Interviewer: How does a binder grip a surface where acidic and basic side chains mingle with small nonpolar patches? The target is a beta-lactamase hydrolase domain-containing protein from Corallococcus, and the binder is a nanobody.

Target: MATERIKLGERWTVELSQPTRERVEALAAEGFRSLVNLRTSEEVGQALSPDEEGAVARQHGLQYLHMPVPPSNLGTEAARKFDEAVARLPAPTLVHCASGRRAGLLTLTQVARAEGLSGDDAVARAERLGIELNDQAKSILRQYADGEGRR

Starting nanobody: QVQLVESGGGLVQAGGSLRLSCAASGSSFRIYFEGWYRQAPGKERELVAAITSNGITSYADSVKGRFTISRDNAKNTVYLQMNSLKPEDTAVYYCNFLLGRPGRNLERLKDYWGKGTPVTVSS

Backbone model:
Amino acid sequence: MATERIKLGERWTVELSQPTRERVEALAAEGFRSLVNLRTSEEVGQALSPDEEGAVARQHGLQYLHMPVPPSNLGTEAARKFDEAVARLPAPTLVHCASGRRAGLLTLTQVARAEGLSGDDAVARAERLGIELNDQAKSILRQYADGEGRR
Amino acid sequence: QVQLVESGGGLVQAGGSLRLSCAASGSSFRIYFEGWYRQAPGKERELVAAITSNGITSYADSVKGRFTISRDNAKNTVYLQMNSLKPEDTAVYYCNFLLGRPGRNLERLKDYWGKGTPVTVSS
């Protein structure tokens, strides 16, 4: 029953699996204020539908955001939309998808911008943390971290 | 590898008390979260009590005022003091630790679970 998460500073935690009902019920007690679900409603193998997960999360005092991101839609535009969608969520925030790949990528784009990481440094950090990114995802992360608007 | 060792369960009459303990074996951990969950036969596992690294506690509504979570950081041990026990508290109780490596701001965290300790409250 061991599961893994990646803590990215004080604001973000990436879940490397989908949370069970009991995990969602416990998140507020663990100190989280927000939960973000990136799975689409049509994905198979969901313990809770996004609507069911949201109901549980809100019942336990979390802000909940369902921002469906199909894997085919990953890109710098998805990263921009993620940034806008999460801007007002109270920290700390847990972000998940099915396996953590989408959640890891999008959260790392935000961390890279916030910390001023180059694209190469952001990819290296992902690798040291064990966040699985295929070549396309690494390219997206580099492009976003190195792109205009970097602070 | 980390192992969790639970103790303190058993059979008790309604109105009685038990104290559960759970110790994490090993060294060089940072503890982010410690919790107690329970699962009665035919029911879903539920969070009973939790304590964060900052010492903030929370409790399920069904146990507030009766159960107290505490910890001993020197022993990597979490406790659940259960008073005024009721038959509906009958369940297997599981401890849960969320652990990471000390001194890391960006780090991989792992959940660890005890094997479970049965508690039976007779009427």

Designer: It has to compensate for the water it strips from those charges. All structures and binding outcomes here are computational estimates, and none has been measured. Numbering runs sequentially along each chain, not by an antibody scheme.

Interviewer: Does R108D, in the binder's CDR3 loop, tend to improve or spoil binding?

Designer: It tends to spoil predicted binding. The charge reverses, but neither version has a reliable placement on the target, so contacts cannot say why.

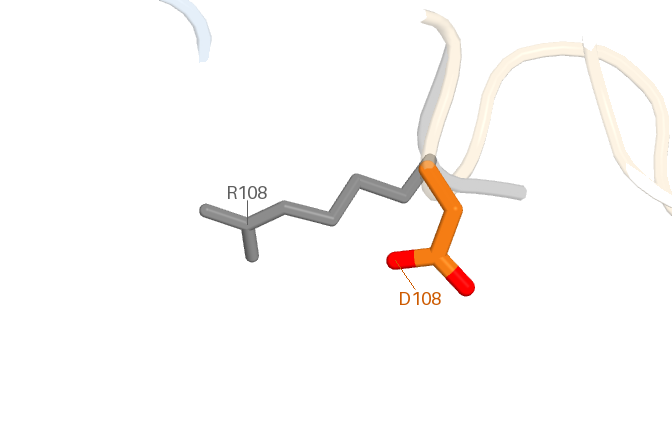
R108D, with no target residue near enough to draw; close-ups show old side chains in gray, new ones in orange and target residues in blue. Throughout, dashed lines are the polar contacts of just the one model drawn; the text counts only contacts that most of the models share.

Interviewer: Does F33K in CDR1, with R108N, L109Q and D111W in CDR3, tighten or loosen the complex?

Designer: The modelled complex loosens. Its geometry remains uncertain, and no single substitution can be blamed.

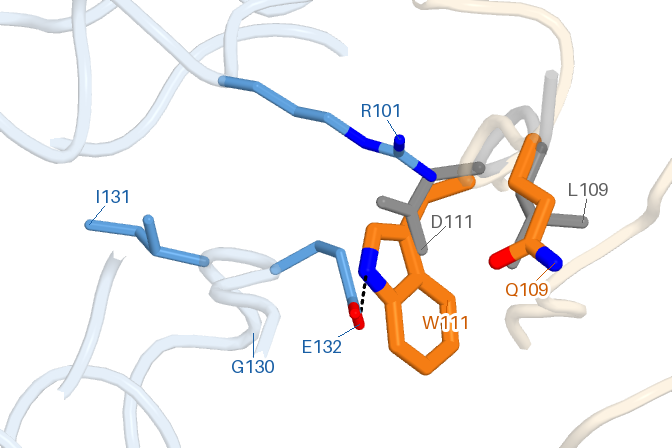
D111W and L109Q, with target Arg101, Gly130, Ile131 and Glu132.

Interviewer: Will R108Y let the binder engage more strongly?

Designer: No, less strongly in the prediction, again without dependable contacts. Every replacement so far removes Arg108's positive charge, which may matter.

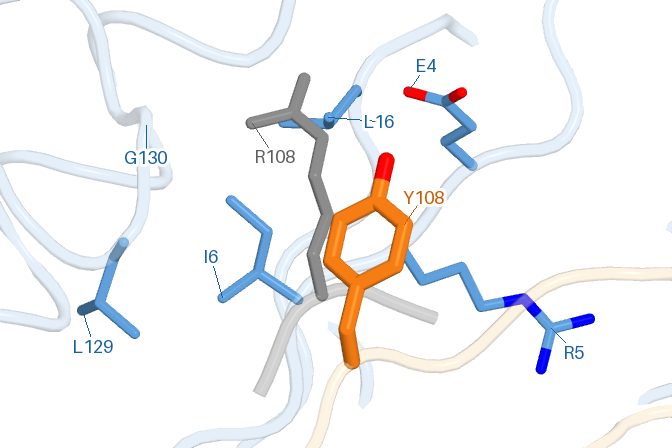
R108Y, with target Glu4, Arg5, Ile6 and Gly130.

Interviewer: True or false: F33Y with the CDR3 substitutions L98D, N105E and L106N would boost affinity.

Designer: False; predicted affinity goes down. Two leucines become polar and two negative charges arrive, but no trustworthy interface explains the loss. The starting design remains the baseline.

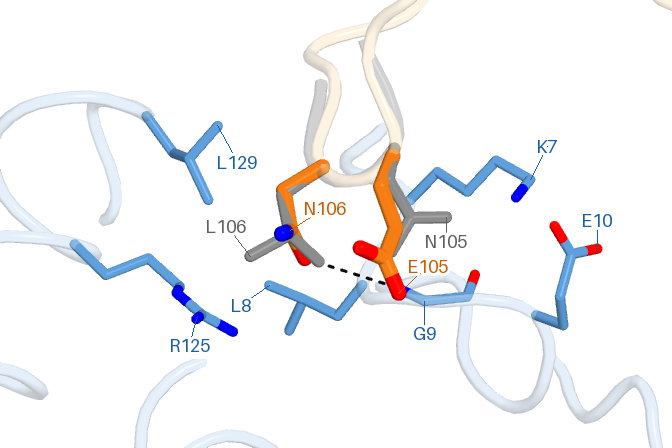
L106N and N105E, with target Lys7, Glu10, Arg125 and Leu129.

Interviewer: Is the L109Y variant predicted to bind more strongly?

Designer: Yes, far more strongly, and it becomes the baseline. The binder now has a well-defined placement, with Tyr109 packing against target Arg5 and forming a backbone hydrogen bond with target Thr3. Leucine could make that bond too, so the advantage probably comes from the ring, a good partner for arginine's flat, charged end.

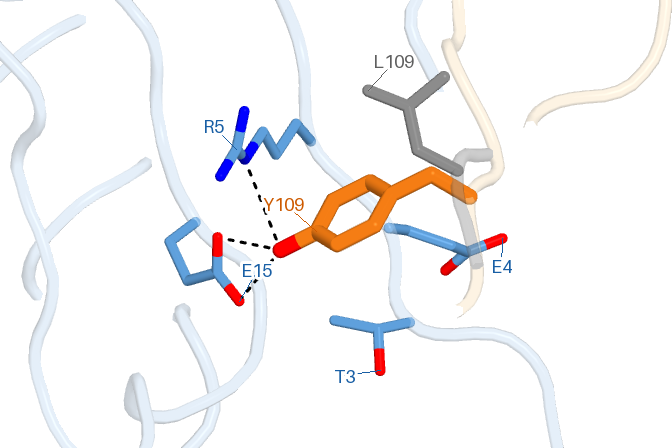
L109Y, with target Thr3, Glu4, Arg5 and Glu15.

Interviewer: Say F33I goes into the binder. Gain, loss or no real change?

Designer: A large predicted loss. Phe33 rests against Ala26 and Glu30 on a target helix, whereas with isoleucine the placement becomes uncertain. A branched side chain may cover that surface less well than a flat ring.

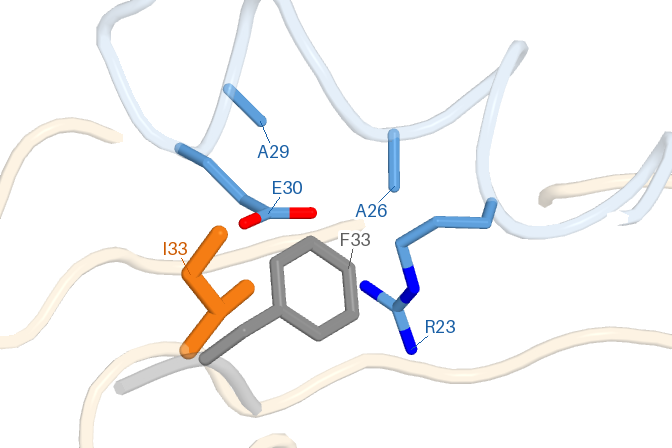
F33I, with target Arg23, Ala26, Ala29 and Glu30.

Interviewer: Do L98I, R108P, Y109S and D111G together improve or spoil binding?

Designer: They spoil predicted binding badly, leaving no reliable arrangement. In the baseline, binder Arg108 and Asp111 form salt bridges with target Glu4 and Arg23 respectively, while Leu98 lies against target Arg23 and Tyr109 against target Arg5. All four side chains change at once, so their costs cannot be separated.

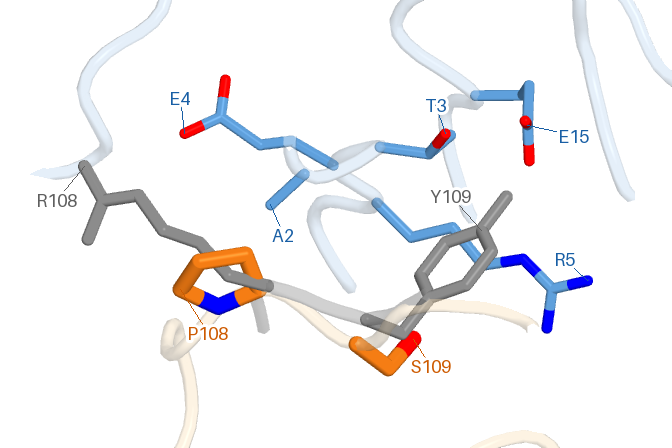
Y109S and R108P, with target Thr3, Glu4 and Arg5.

Interviewer: In the model, does T52D in CDR2 tighten or loosen the complex?

Designer: It tightens the modelled complex greatly and joins L109Y in the baseline. Thr52 only grazes target Ala29, while Asp52 sits against target Glu30. Two acids would normally repel, so that contact does not explain the gain.

A broader shift might. Binder Phe33 moves from target Ala26 to Ala29, and binder Leu98 reaches target Glu30. Yet binder Tyr37 loses target Glu22, and binder Arg30 approaches the like charge of target Lys7.

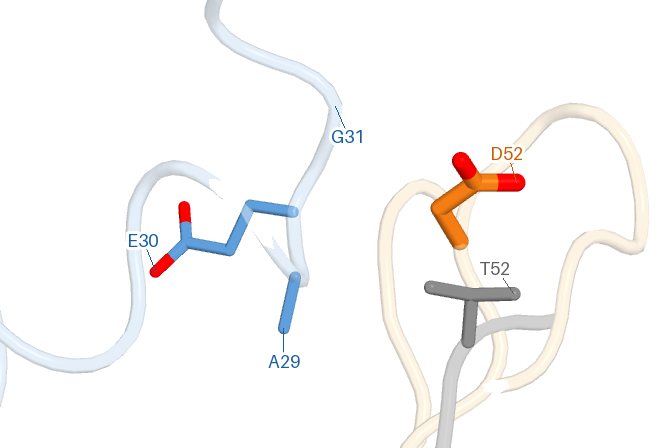
T52D, with target Ala29, Glu30 and Gly31.

Interviewer: Will K110E, in CDR3, let the binder engage more strongly?

Designer: No, far less strongly, by the prediction. Lys110 lies against target Glu4, but Glu110 merely brushes target Ala2, suggesting repulsion from Glu4. Binder Asp111 also loses target Ala2, although Tyr37 regains target Glu22.

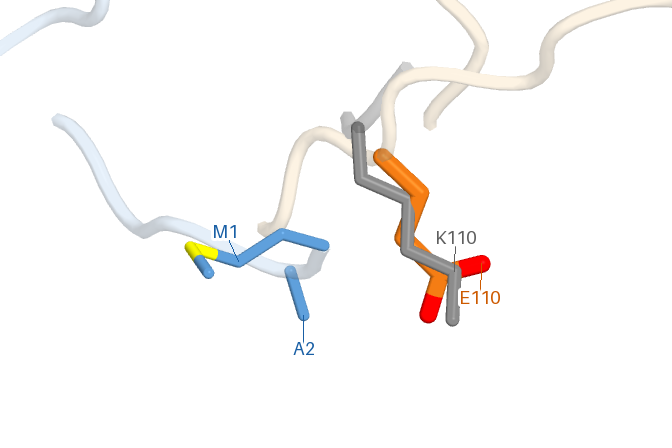
K110E, with target Met1 and Ala2.

Interviewer: True or false: a round combining N96S, L98M, R104Y and Y109R in CDR3 would boost affinity.

Designer: False; computed affinity falls sharply, and the placement becomes unreliable. In the baseline, Asn96 hydrogen-bonds to target Arg23, Leu98 touches target Thr3 and Glu30, and Arg104 has no steady partner. Tyr109 by now pairs its backbone with target Arg5 and packs against that residue and target Thr13. An arginine there could repel Arg5, but this round does not isolate that effect.

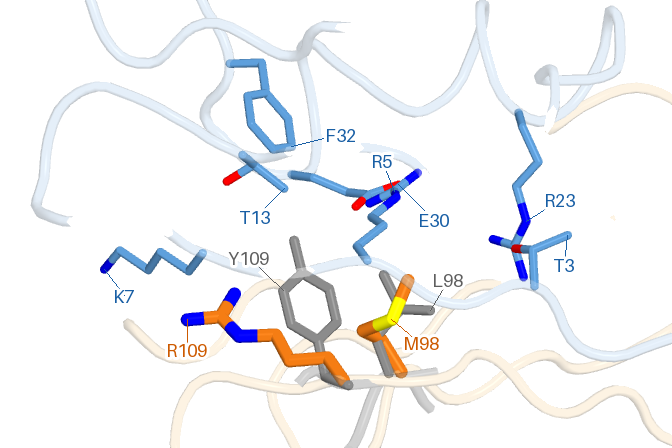
Y109R and L98M, with target Thr3, Arg5, Thr13 and Glu30.

Interviewer: Is the R104G variant predicted to bind more strongly?

Designer: No, it appears comparable, and the baseline stays. Neither residue holds a consistent target contact, so the side chain seems dispensable.

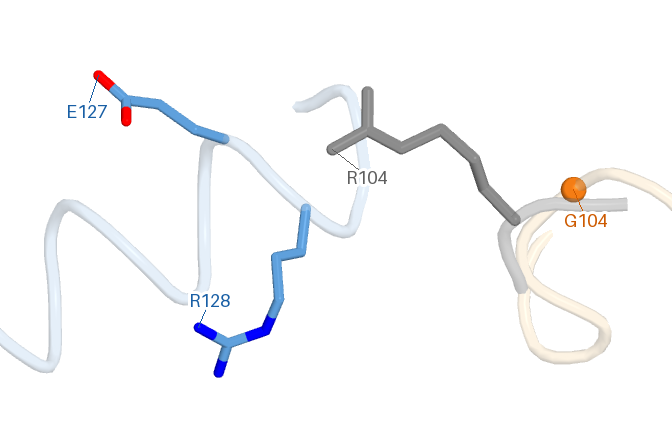
R104G, with target Glu127 and Arg128.

Interviewer: Say F33L goes in. Gain, loss or no real change?

Designer: A large predicted loss. Phe33 covers target Ala29 and Glu30, while the leucine variant has no clear placement. Taken with isoleucine, this suggests that hydrophobicity is insufficient and the ring's shape matters.

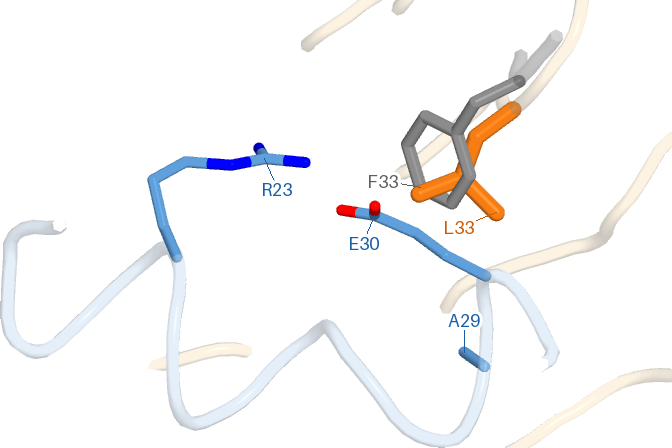
F33L, with target Arg23, Ala29 and Glu30.

Interviewer: Does N96Q tend to improve or spoil binding?

Designer: It tends to spoil it in the model. Asn96's hydrogen bond to target Arg23 gives way to a glancing contact, probably because the extra methylene misplaces the amide. Added packing of binder Tyr37 against target Glu22, and binder Arg108 against target Glu4, does not compensate.

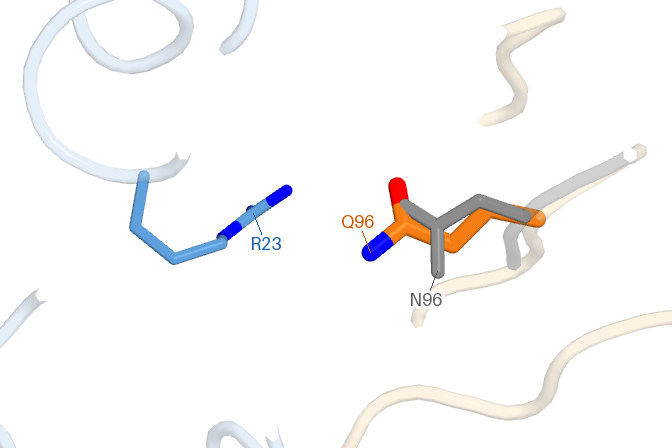
N96Q, with target Arg23.

Interviewer: Do P102E, R104G, N105I and K110R, all in CDR3, tighten or loosen the complex?

Designer: They tighten the modelled complex, and all four enter the baseline. Asn105 only skims target Arg128 and Leu129, whereas Ile105 settles against Leu129, a natural hydrophobic pairing. Arg110 keeps lysine's charge and its contact with target Glu4, while positions 102 and 104 still lack steady partners.

Elsewhere, binder Tyr32 meets target Lys7, and framework residues Tyr37 and Arg45 gain packing and a salt bridge, respectively, with target Glu22. Ile105 is a plausible contributor, but only R104G appears alone, with little effect.

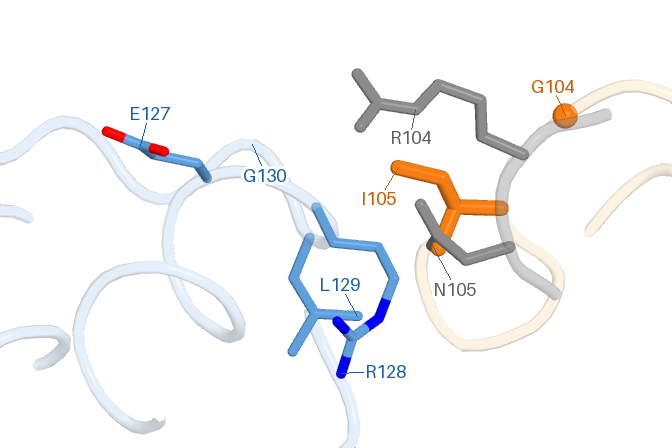
N105I and R104G, with target Glu127, Arg128, Leu129 and Gly130.

Interviewer: Will Y109T let the binder engage more strongly?

Designer: No, it is expected to bind far less strongly. Threonine keeps the backbone bond to target Arg5 but loses tyrosine's additional hydrogen bond there and its packing against target Arg5 and Thr13. The Tyr32 contact and Arg45 salt bridge also disappear, despite new contacts from binder Tyr37, Glu107 and Arg110. Backbone pairing alone seems insufficient.

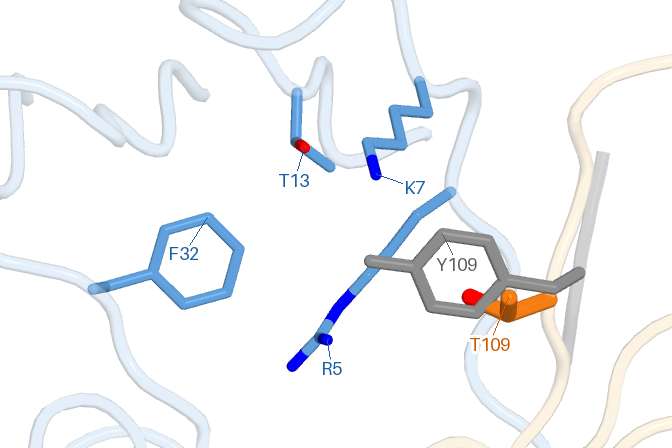
Y109T, with target Arg5, Lys7, Thr13 and Phe32.

Interviewer: Which design comes out best overall?

Designer: The one carrying T52D, P102E, R104G, N105I, L109Y and K110R, predicted to bind far better than the start.

Its sequence is: QVQLVESGGGLVQAGGSLRLSCAASGSSFRIYFEGWYRQAPGKERELVAAIDSNGITSYADSVKGRFTISRDNAKNTVYLQMNSLKPEDTAVYYCNFLLGREGGILERYRDYWGKGTPVTVSS

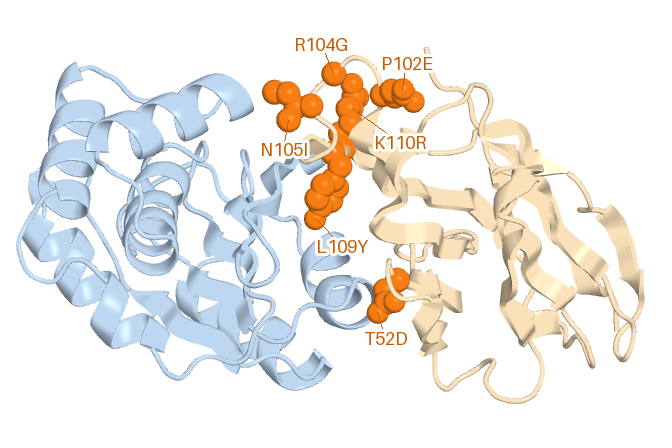
The final complex, with the target pale blue, the binder pale orange and side chains that differ from the start as orange spheres.

Interviewer: What does this target want from a binder?

Designer: The predictions favor a CDR3 running alongside the target's N-terminal strand, with binder Glu107, Tyr109 and Asp111 pairing backbones with target Lys7, Arg5 and Thr3. They favor tyrosine at 109 and positive side chains at 108 and 110, beside target Glu4.

Against the helix, they favor binder Phe33's ring, Asn96's short amide and Asp52, whose benefit remains unexplained. A hydrophobic residue at 105 may help against target Leu129, while 104 tolerates glycine. They argue against aliphatic replacements at 33, a longer amide at 96, small side chains at 109, and acids at 108 or 110.